# Reading a minibinder's interface with phosphohistidine phosphatase

The target is phosphohistidine phosphatase from Oceanithermus.

Target sequence: MHLIRHARAQPRREGLPDGERALTAAGEAQAERLRAALERLEVRYALLWTSPLLRARQTADHLAPLAEVVAEEPALAGGWGPELLERLLVRGKTVAVVAHEPELSRVAAELLAGDPERAATFAFKKSGLLALRMRTGGAELRYLLTPGVLRRLL

Starting minibinder: SEDEKLYEDLKKFARELEEDLGVTVYFHPRNVLPTAGRTFEVLKSILDRKEGVEVEVKKGKDSVELRIKTPRKKYRFKVNFKSKSWEYEFEG

Co-folded model of the target and the binder:
Amino acid sequence: MHLIRHARAQPRREGLPDGERALTAAGEAQAERLRAALERLEVRYALLWTSPLLRARQTADHLAPLAEVVAEEPALAGGWGPELLERLLVRGKTVAVVAHEPELSRVAAELLAGDPERAATFAFKKSGLLALRMRTGGAELRYLLTPGVLRRLL
Amino acid sequence: SEDEKLYEDLKKFARELEEDLGVTVYFHPRNVLPTAGRTFEVLKSILDRKEGVEVEVKKGKDSVELRIKTPRKKYRFKVNFKSKSWEYEFEG
Repeated sequence: MHLIRHARAQPRREGLPDGERALTAAGEAQAERLRAALERLEVRYALLWTSPLLRARQTADHLAPLAEVVAEEPALAGGWGPELLERLLVRGKTVAVVAHEPELSRVAAELLAGDPERAATFAFKKSGLLALRMRTGGAELRYLLTPGVLRRLL
Repeated sequence: SEDEKLYEDLKKFARELEEDLGVTVYFHPRNVLPTAGRTFEVLKSILDRKEGVEVEVKKGKDSVELRIKTPRKKYRFKVNFKSKSWEYEFEG
């Protein structure tokens, strides 16, 4: 399972609903760079789950060429825990999840360290990706991709 | 061209599912015909989570068929790999 934070979006401002905050030009470039890196790694998804919020959906749209199916999961918009990720798995297949902080870092801390209060250790960068191998009672960390690392490699 | 035509029909199917069940799904626009079996299995895994929905993927020698029963509608979508054709029916 891959956990992905949406790319850089417009800041909050008066008159702009939070769910309608779109990716910036820099955010679009981040998402495309992540797609290109994943393609070089020969990553393919059976299913790419996304939060319905525009910034997450737009990030998922950049990654869609890597996926057979893209689906929206309203619960990813906020207030979710590790139980949601277990329901999003497809047996024997790789899935991705595009979502938000603070849930991403809290759930990563719970799965990897057994303690959601360690979330700051697992803080996601925008367009950052955490690759997990899901296991009974937790997860194994496979790798971490950050926009800073990808920018230096490309 | 068959991939483009099948993709358009799968988009119609996705719209019907959204209106009926509130699910929002999108398909990859390339290689749609050769991947239809995997696509239907992924759809089944998504839809099996819905209360009151029955989903079956039926594999034949040269075909795959997705059957869905909801409280409101019945759906059938069948792809034939040998003839490179498909048929579908949405009944409510």

All structures and binding effects described here come from computational prediction, and none has been measured.

## Helix 2 and the neighboring strand

Trial 1. With the starting design as the incumbent, or best design so far, what does R49W in the binder's helix 2 do?

Result: The variant is expected to be a stronger binder, and R49W is carried forward. Arginine lies against the target's own W49 and hydrogen-bonds to the backbone of target R87. Tryptophan instead rests against R87, while binder V25 gains contact with target V69. The broad ring may suit R87's long side chain.

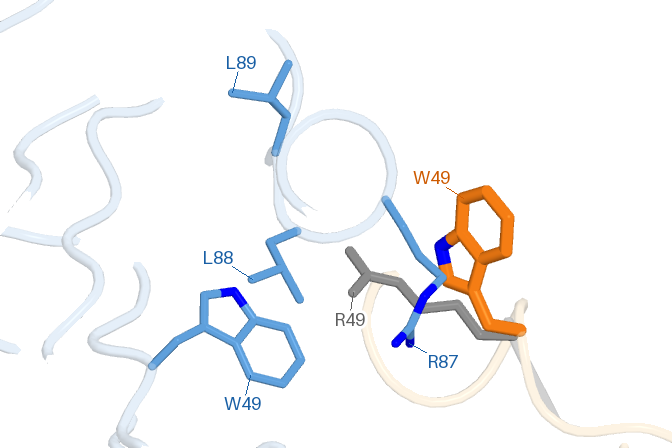
Binder substitution R49W, with the old side chain gray, the new one orange, and target W49, R87, L88 and L89 blue. Throughout, dashed lines are the polar contacts of just the one model drawn; the text goes by what most predictions agree on, which may be fewer bonds.

Trial 2. How does V25M, in the binder's strand 1, compare with the incumbent?

Result: A weaker binder is expected, so valine stays. Valine nestles against target V69 and A71, whereas methionine only grazes these residues and V70. A short, branched side chain, which favors strands, probably fits here better than a long, flexible one.

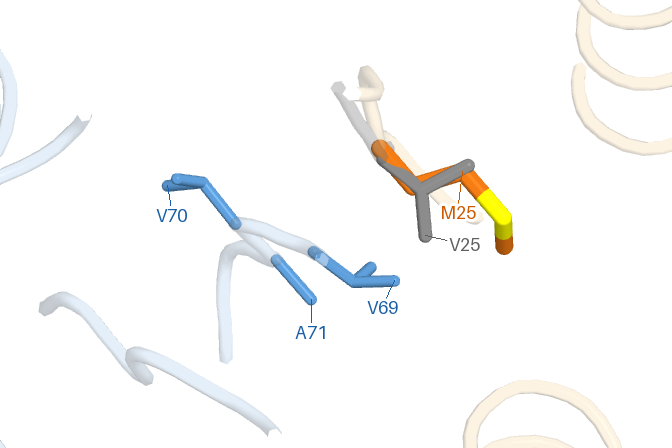
Binder V25M beside target V69, V70 and A71.

Trial 3. What follows from R38H in the binder's helix 2?

Result: Predicted binding is about the same, and the incumbent stands. Arginine forms a salt bridge with target E68. Histidine loses the bridge but touches target A46, E68 and K93. Elsewhere, binder H28 gains contact with E68 and binder V25 loses target V69. These gains and losses may roughly cancel.

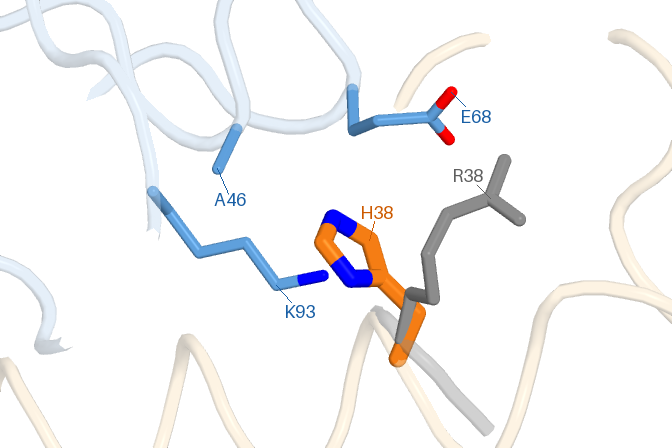
Binder R38H with target A46, E68 and K93.

Trial 4. What is the effect of V42L, a turn farther along that helix?

Result: This design is expected to be a weaker binder and is set aside. Both side chains meet target A46 and V69, but leucine trades target L47 for V90. Binder H28 again gains target E68, and binder V25 loses target V69. The extra length may unsettle the fit against this hydrophobic patch.

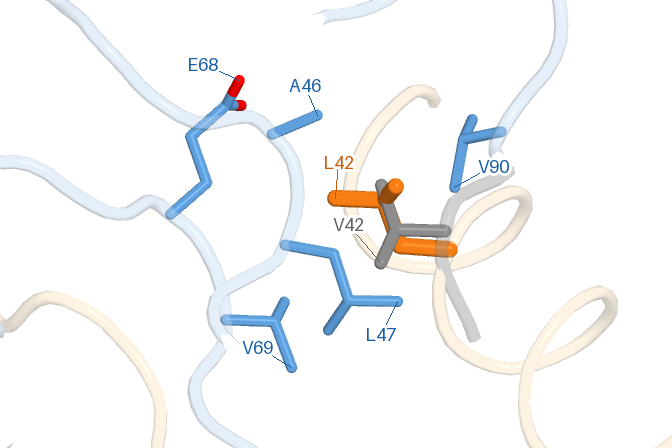
Binder V42L among target A46, L47, E68, V69 and V90.

## Strand 1 and the adjoining loop

Trial 5. What happens when V25Y puts an aromatic ring on the binder's strand 1?

Result: The expectation is a far weaker binder, and V25 remains. Valine sits against target V69 and A71, but the tyrosine variant cannot be placed reliably on the target. Crowding is plausible, though there are no dependable new contacts to confirm it.

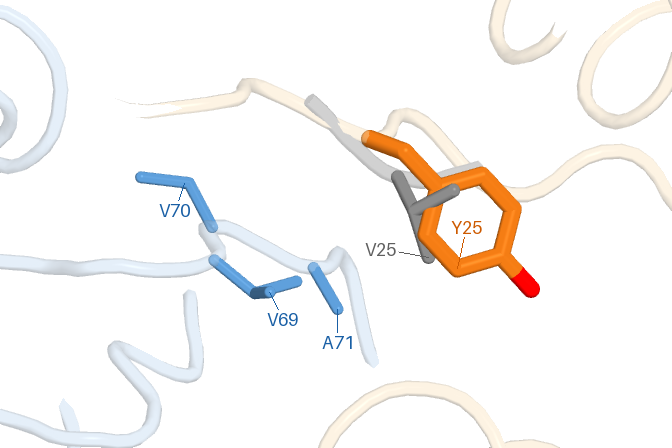
Binder V25Y near target V69, V70 and A71.

Trial 6. How does the binder fare with T24V in strand 1 and H28N in the adjoining loop?

Result: It is expected to be a far stronger binder, and both substitutions enter the incumbent. Valine keeps threonine's contact and backbone hydrogen bond with target E72. Where histidine simply leans on target P65, asparagine hydrogen-bonds to the backbones of target P65 and A67, lies against target E68 and pairs with it backbone to backbone. This anchoring of the loop is a plausible source of the gain, but neither substitution is tested alone.

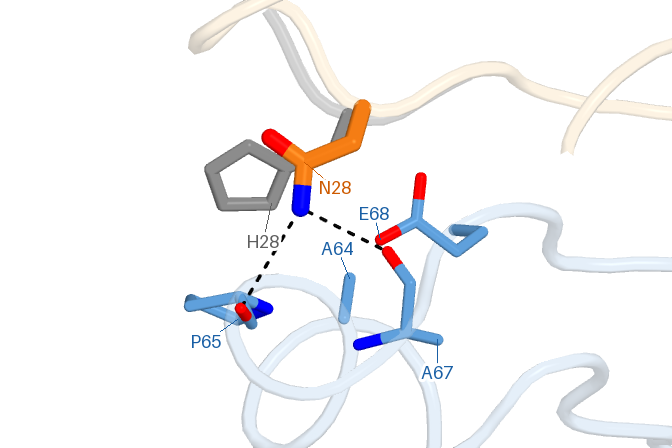
Binder H28N with target A64, P65, A67 and E68.

Trial 7. What does F27P do in the binder's strand 1?

Result: Proline is expected to make a far weaker binder, so F27 is retained. Phenylalanine rests on target V69, while proline merely brushes target E68. Besides giving up hydrophobic contact, proline has a constrained backbone with no amide hydrogen, which may distort the strand.

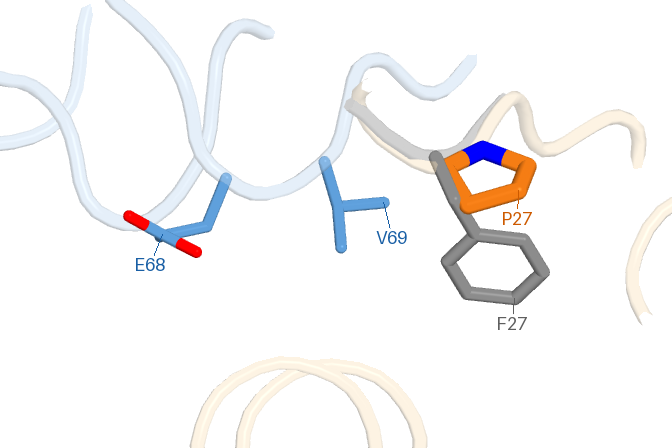
Binder F27P beside target E68 and V69.

Trial 8. How does Y26R, on the same binder strand, change the prediction?

Result: A stronger binder is expected, and Y26R joins the incumbent. Both residues contact target V70 and form a backbone hydrogen bond with it. Tyrosine's hydrogen bond to target E72 gives way to a salt bridge between arginine and target D61, suggesting that a positive charge able to reach D61 is worth the exchange.

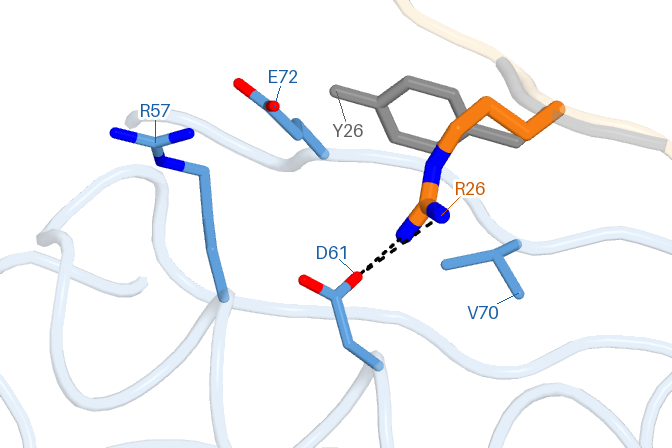
Binder Y26R with target R57, D61, V70 and E72.

## The hydrophobic patch

Trial 9. What comes of combining T39L and I46M in the binder's helix 2?

Result: The combination is expected to be a far weaker binder, and neither substitution is kept. Threonine skims target E68 and V69, whereas leucine settles against E68. Methionine retains isoleucine's contacts with target L47 and W49 and adds A71. However, binder V25 loses target V69 and A71, and binder W49 loses a hydrogen bond to the backbone of target R87 that it makes in the incumbent. Either substitution might be displacing its neighbors.

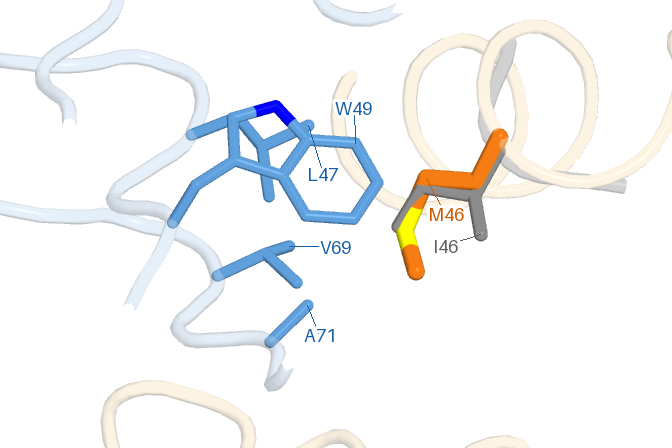
Binder I46M among target L47, W49, V69 and A71.

Trial 10. What if V25E places a negative charge on the binder's strand 1?

Result: A far weaker binder is predicted, leaving the incumbent unchanged. The model gives no trustworthy arrangement of the complex, so the explanation rests on chemistry. Valine's partners, target V69 and A71, are nonpolar and would offer little compensation for stripping water from a carboxylate.

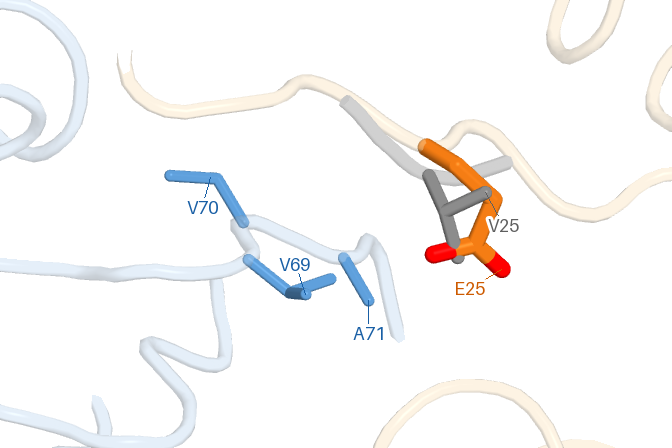
Binder V25E near target V69, V70 and A71.

Trial 11. How does V25Y fare now that the binder also carries T24V, Y26R and H28N?

Result: It is again expected to be a far weaker binder, and valine stays. This time tyrosine touches target V69 and A71 just as valine does, so the contacts alone do not explain the loss. The ring may be too bulky to sit comfortably against the same partners.

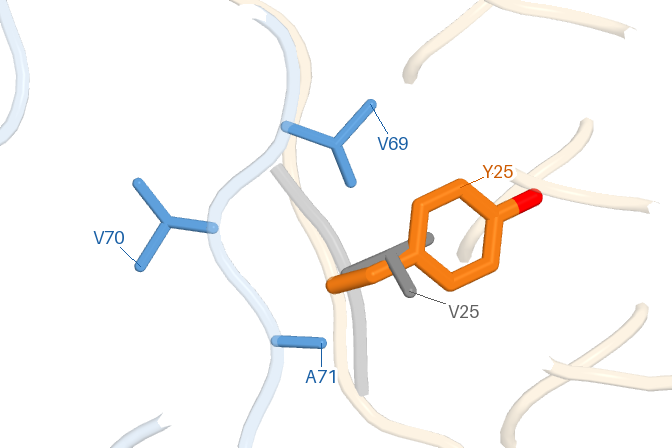
Binder V25Y alongside target V69, V70 and A71.

## The paired strands and their flanks

Trial 12. What happens when V24T and W49R restore the binder's starting residues at those positions?

Result: The variant is expected to be a weaker binder, so the incumbent holds. Position 24 keeps its contacts with target E72. At position 49, tryptophan's packing and hydrogen bond with target R87 disappear, and arginine lies against target W49 with its positive charge near that of R87. Repulsion may contribute, although the paired substitutions leave the cause uncertain.

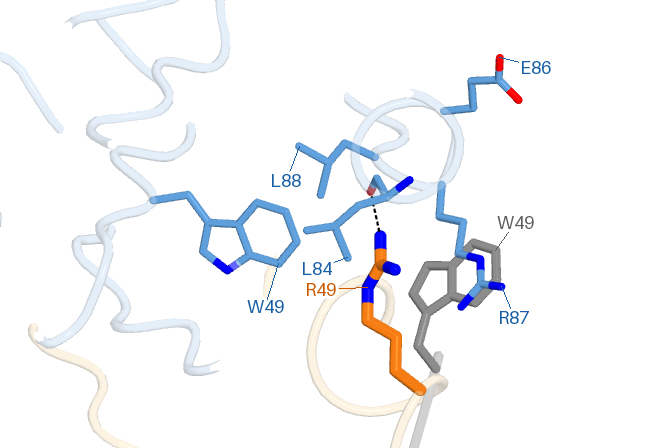
Binder W49R with target W49, L84, E86, R87 and L88.

Trial 13. How do N28L in the binder's loop and R38Y in its helix 2 act together?

Result: They are expected to give a far weaker binder and are dropped. Leucine touches target P65 and E68 and preserves the backbone pairing with E68, but cannot make asparagine's side-chain hydrogen bonds to target P65 and A67. Tyrosine meets target A46, E68 and K93 without arginine's salt bridge. R38H makes a similar trade with little effect in trial 3, so suspicion falls on N28L, though this trial does not isolate it.

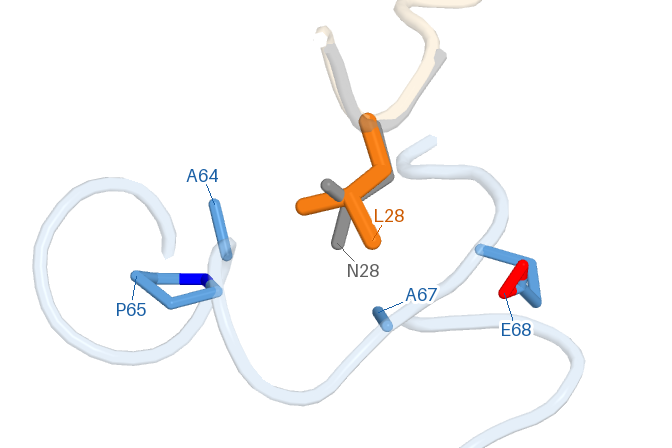
Binder N28L beside target A64, P65, A67 and E68.

Trial 14. What is the outcome of V25W in the binder's strand 1?

Result: With tryptophan, the design is expected to be a far weaker binder, and it is not adopted. The large ring keeps valine's contact with target A71 but loses V69. Like the methionine and tyrosine variants, this suggests a site with room only for a compact side chain.

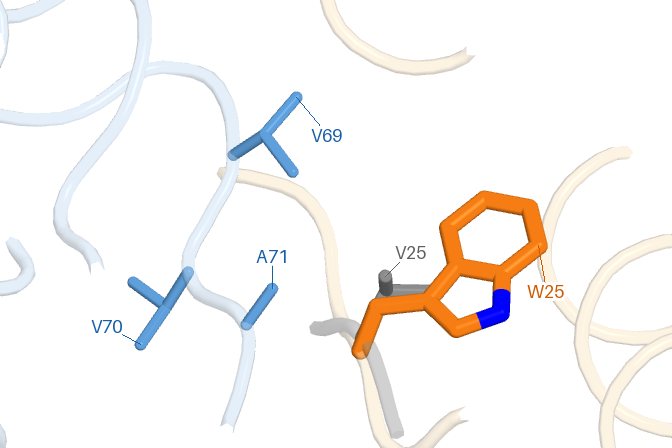
Binder V25W with target V69, V70 and A71.

Trial 15. Where do R26E in strand 1 and N28Y in the loop leave the binder?

Result: A far weaker binder is expected, and the incumbent is retained. Glutamate swaps the salt bridge with target D61 for one with target R57 and no longer packs against target V70. Tyrosine stays against target E68 but lacks asparagine's hydrogen bonds to target P65 and A67. Backbone pairing survives at both positions, yet binder V25 loses target V69 and A71. The new salt bridge apparently cannot offset these losses, and each substitution's share is unknown.

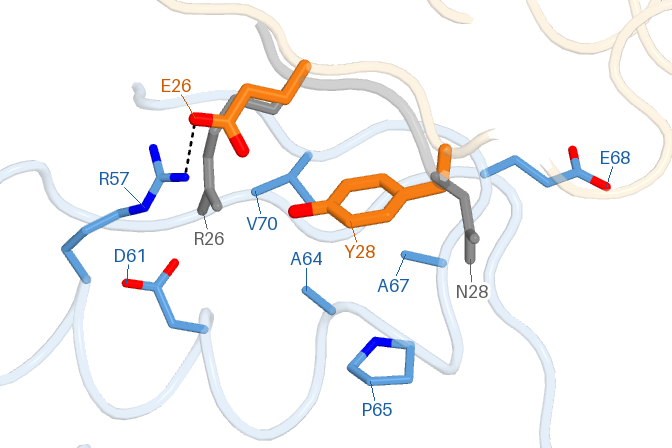
Binder R26E and N28Y with target R57, D61, P65, A67, E68 and V70.

## Around the target's W49

Trial 16. What does I46S do in the binder's helix 2?

Result: Serine is expected to yield a far weaker binder, so I46 stays. Isoleucine spans target L47 and W49, while serine reaches only W49. Binder V25 also loses target V69, and binder W49 loses its hydrogen bond to target R87. A small polar side chain probably leaves this hydrophobic surface poorly covered.

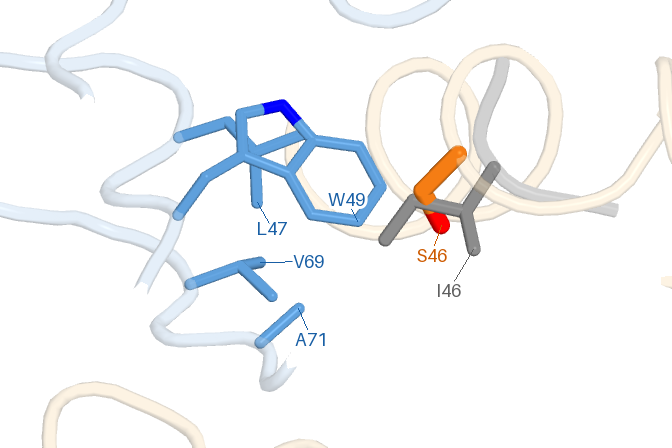
Binder I46S among target L47, W49, V69 and A71.

Trial 17. How does the binder respond to F13L in helix 1 together with W49R in helix 2?

Result: It is expected to bind about as well as the incumbent, which stays in place. Neither residue at position 13 makes lasting contact with the target. Arginine again gives up tryptophan's interactions with target R87 and lies against target W49, close to R87's like charge, but now also forms a salt bridge with target E73. That bridge may compensate, although an indirect effect of F13L cannot be excluded.

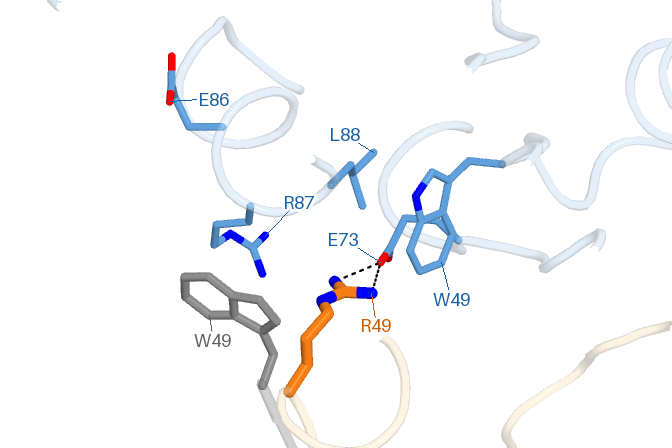
Binder W49R with target W49, E73, E86, R87 and L88.

Trial 18. What follows from I46Y in the binder's helix 2?

Result: The prediction is a far weaker binder, and isoleucine is kept. Tyrosine retains contact with target W49 and gains A71 but loses L47. Since serine also fares poorly, the site seems to need a particular nonpolar shape, which added bulk does not supply.

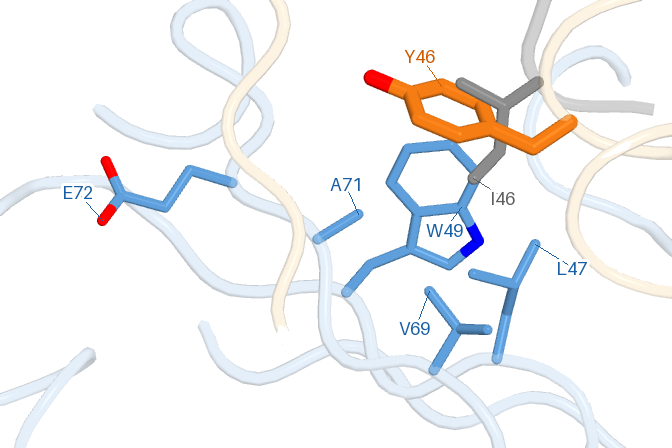
Binder I46Y beside target L47, W49, V69, A71 and E72.

## The interface as a whole

The best design overall is the incumbent from trial 8, carrying T24V, Y26R, H28N and R49W. It is expected to be a far stronger binder than the starting design, and its interface is modelled with confidence.

Final minibinder: SEDEKLYEDLKKFARELEEDLGVVVRFNPRNVLPTAGRTFEVLKSILDWKEGVEVEVKKGKDSVELRIKTPRKKYRFKVNFKSKSWEYEFEG

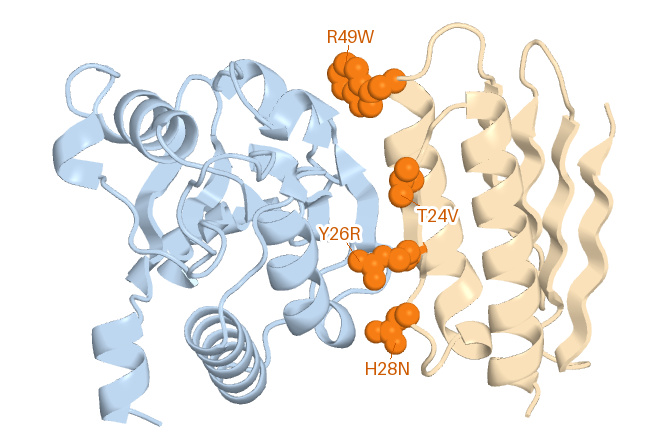
The whole final complex, with the target pale blue, the binder pale orange and the side chains that differ from the start as orange spheres.

The predictions favor a binder whose backbone at positions 24, 26 and 28 pairs with target E72, V70 and E68, respectively. Along this stretch they favor arginine at 26, reaching target D61, and asparagine at 28, hydrogen-bonding to the backbones of target P65 and A67, though the latter's benefit is seen only together with valine at 24.

Against the hydrophobic patch of target L47, W49, V69 and A71, they favor closely fitted nonpolar side chains: binder V25, F27, V42 and I46. Binder positions 38 and 49 appear more tolerant. Arginine and histidine do about equally well at 38, and tryptophan against target R87 is preferred at 49, although arginine matches it in a variant that also carries F13L.

The predictions argue against bulk or negative charge at binder position 25, proline at 27, leucine at 42, and serine or tyrosine at 46. They also disfavor the combinations that remove N28's side-chain hydrogen bonds or gain new contacts while pulling V25 off the target.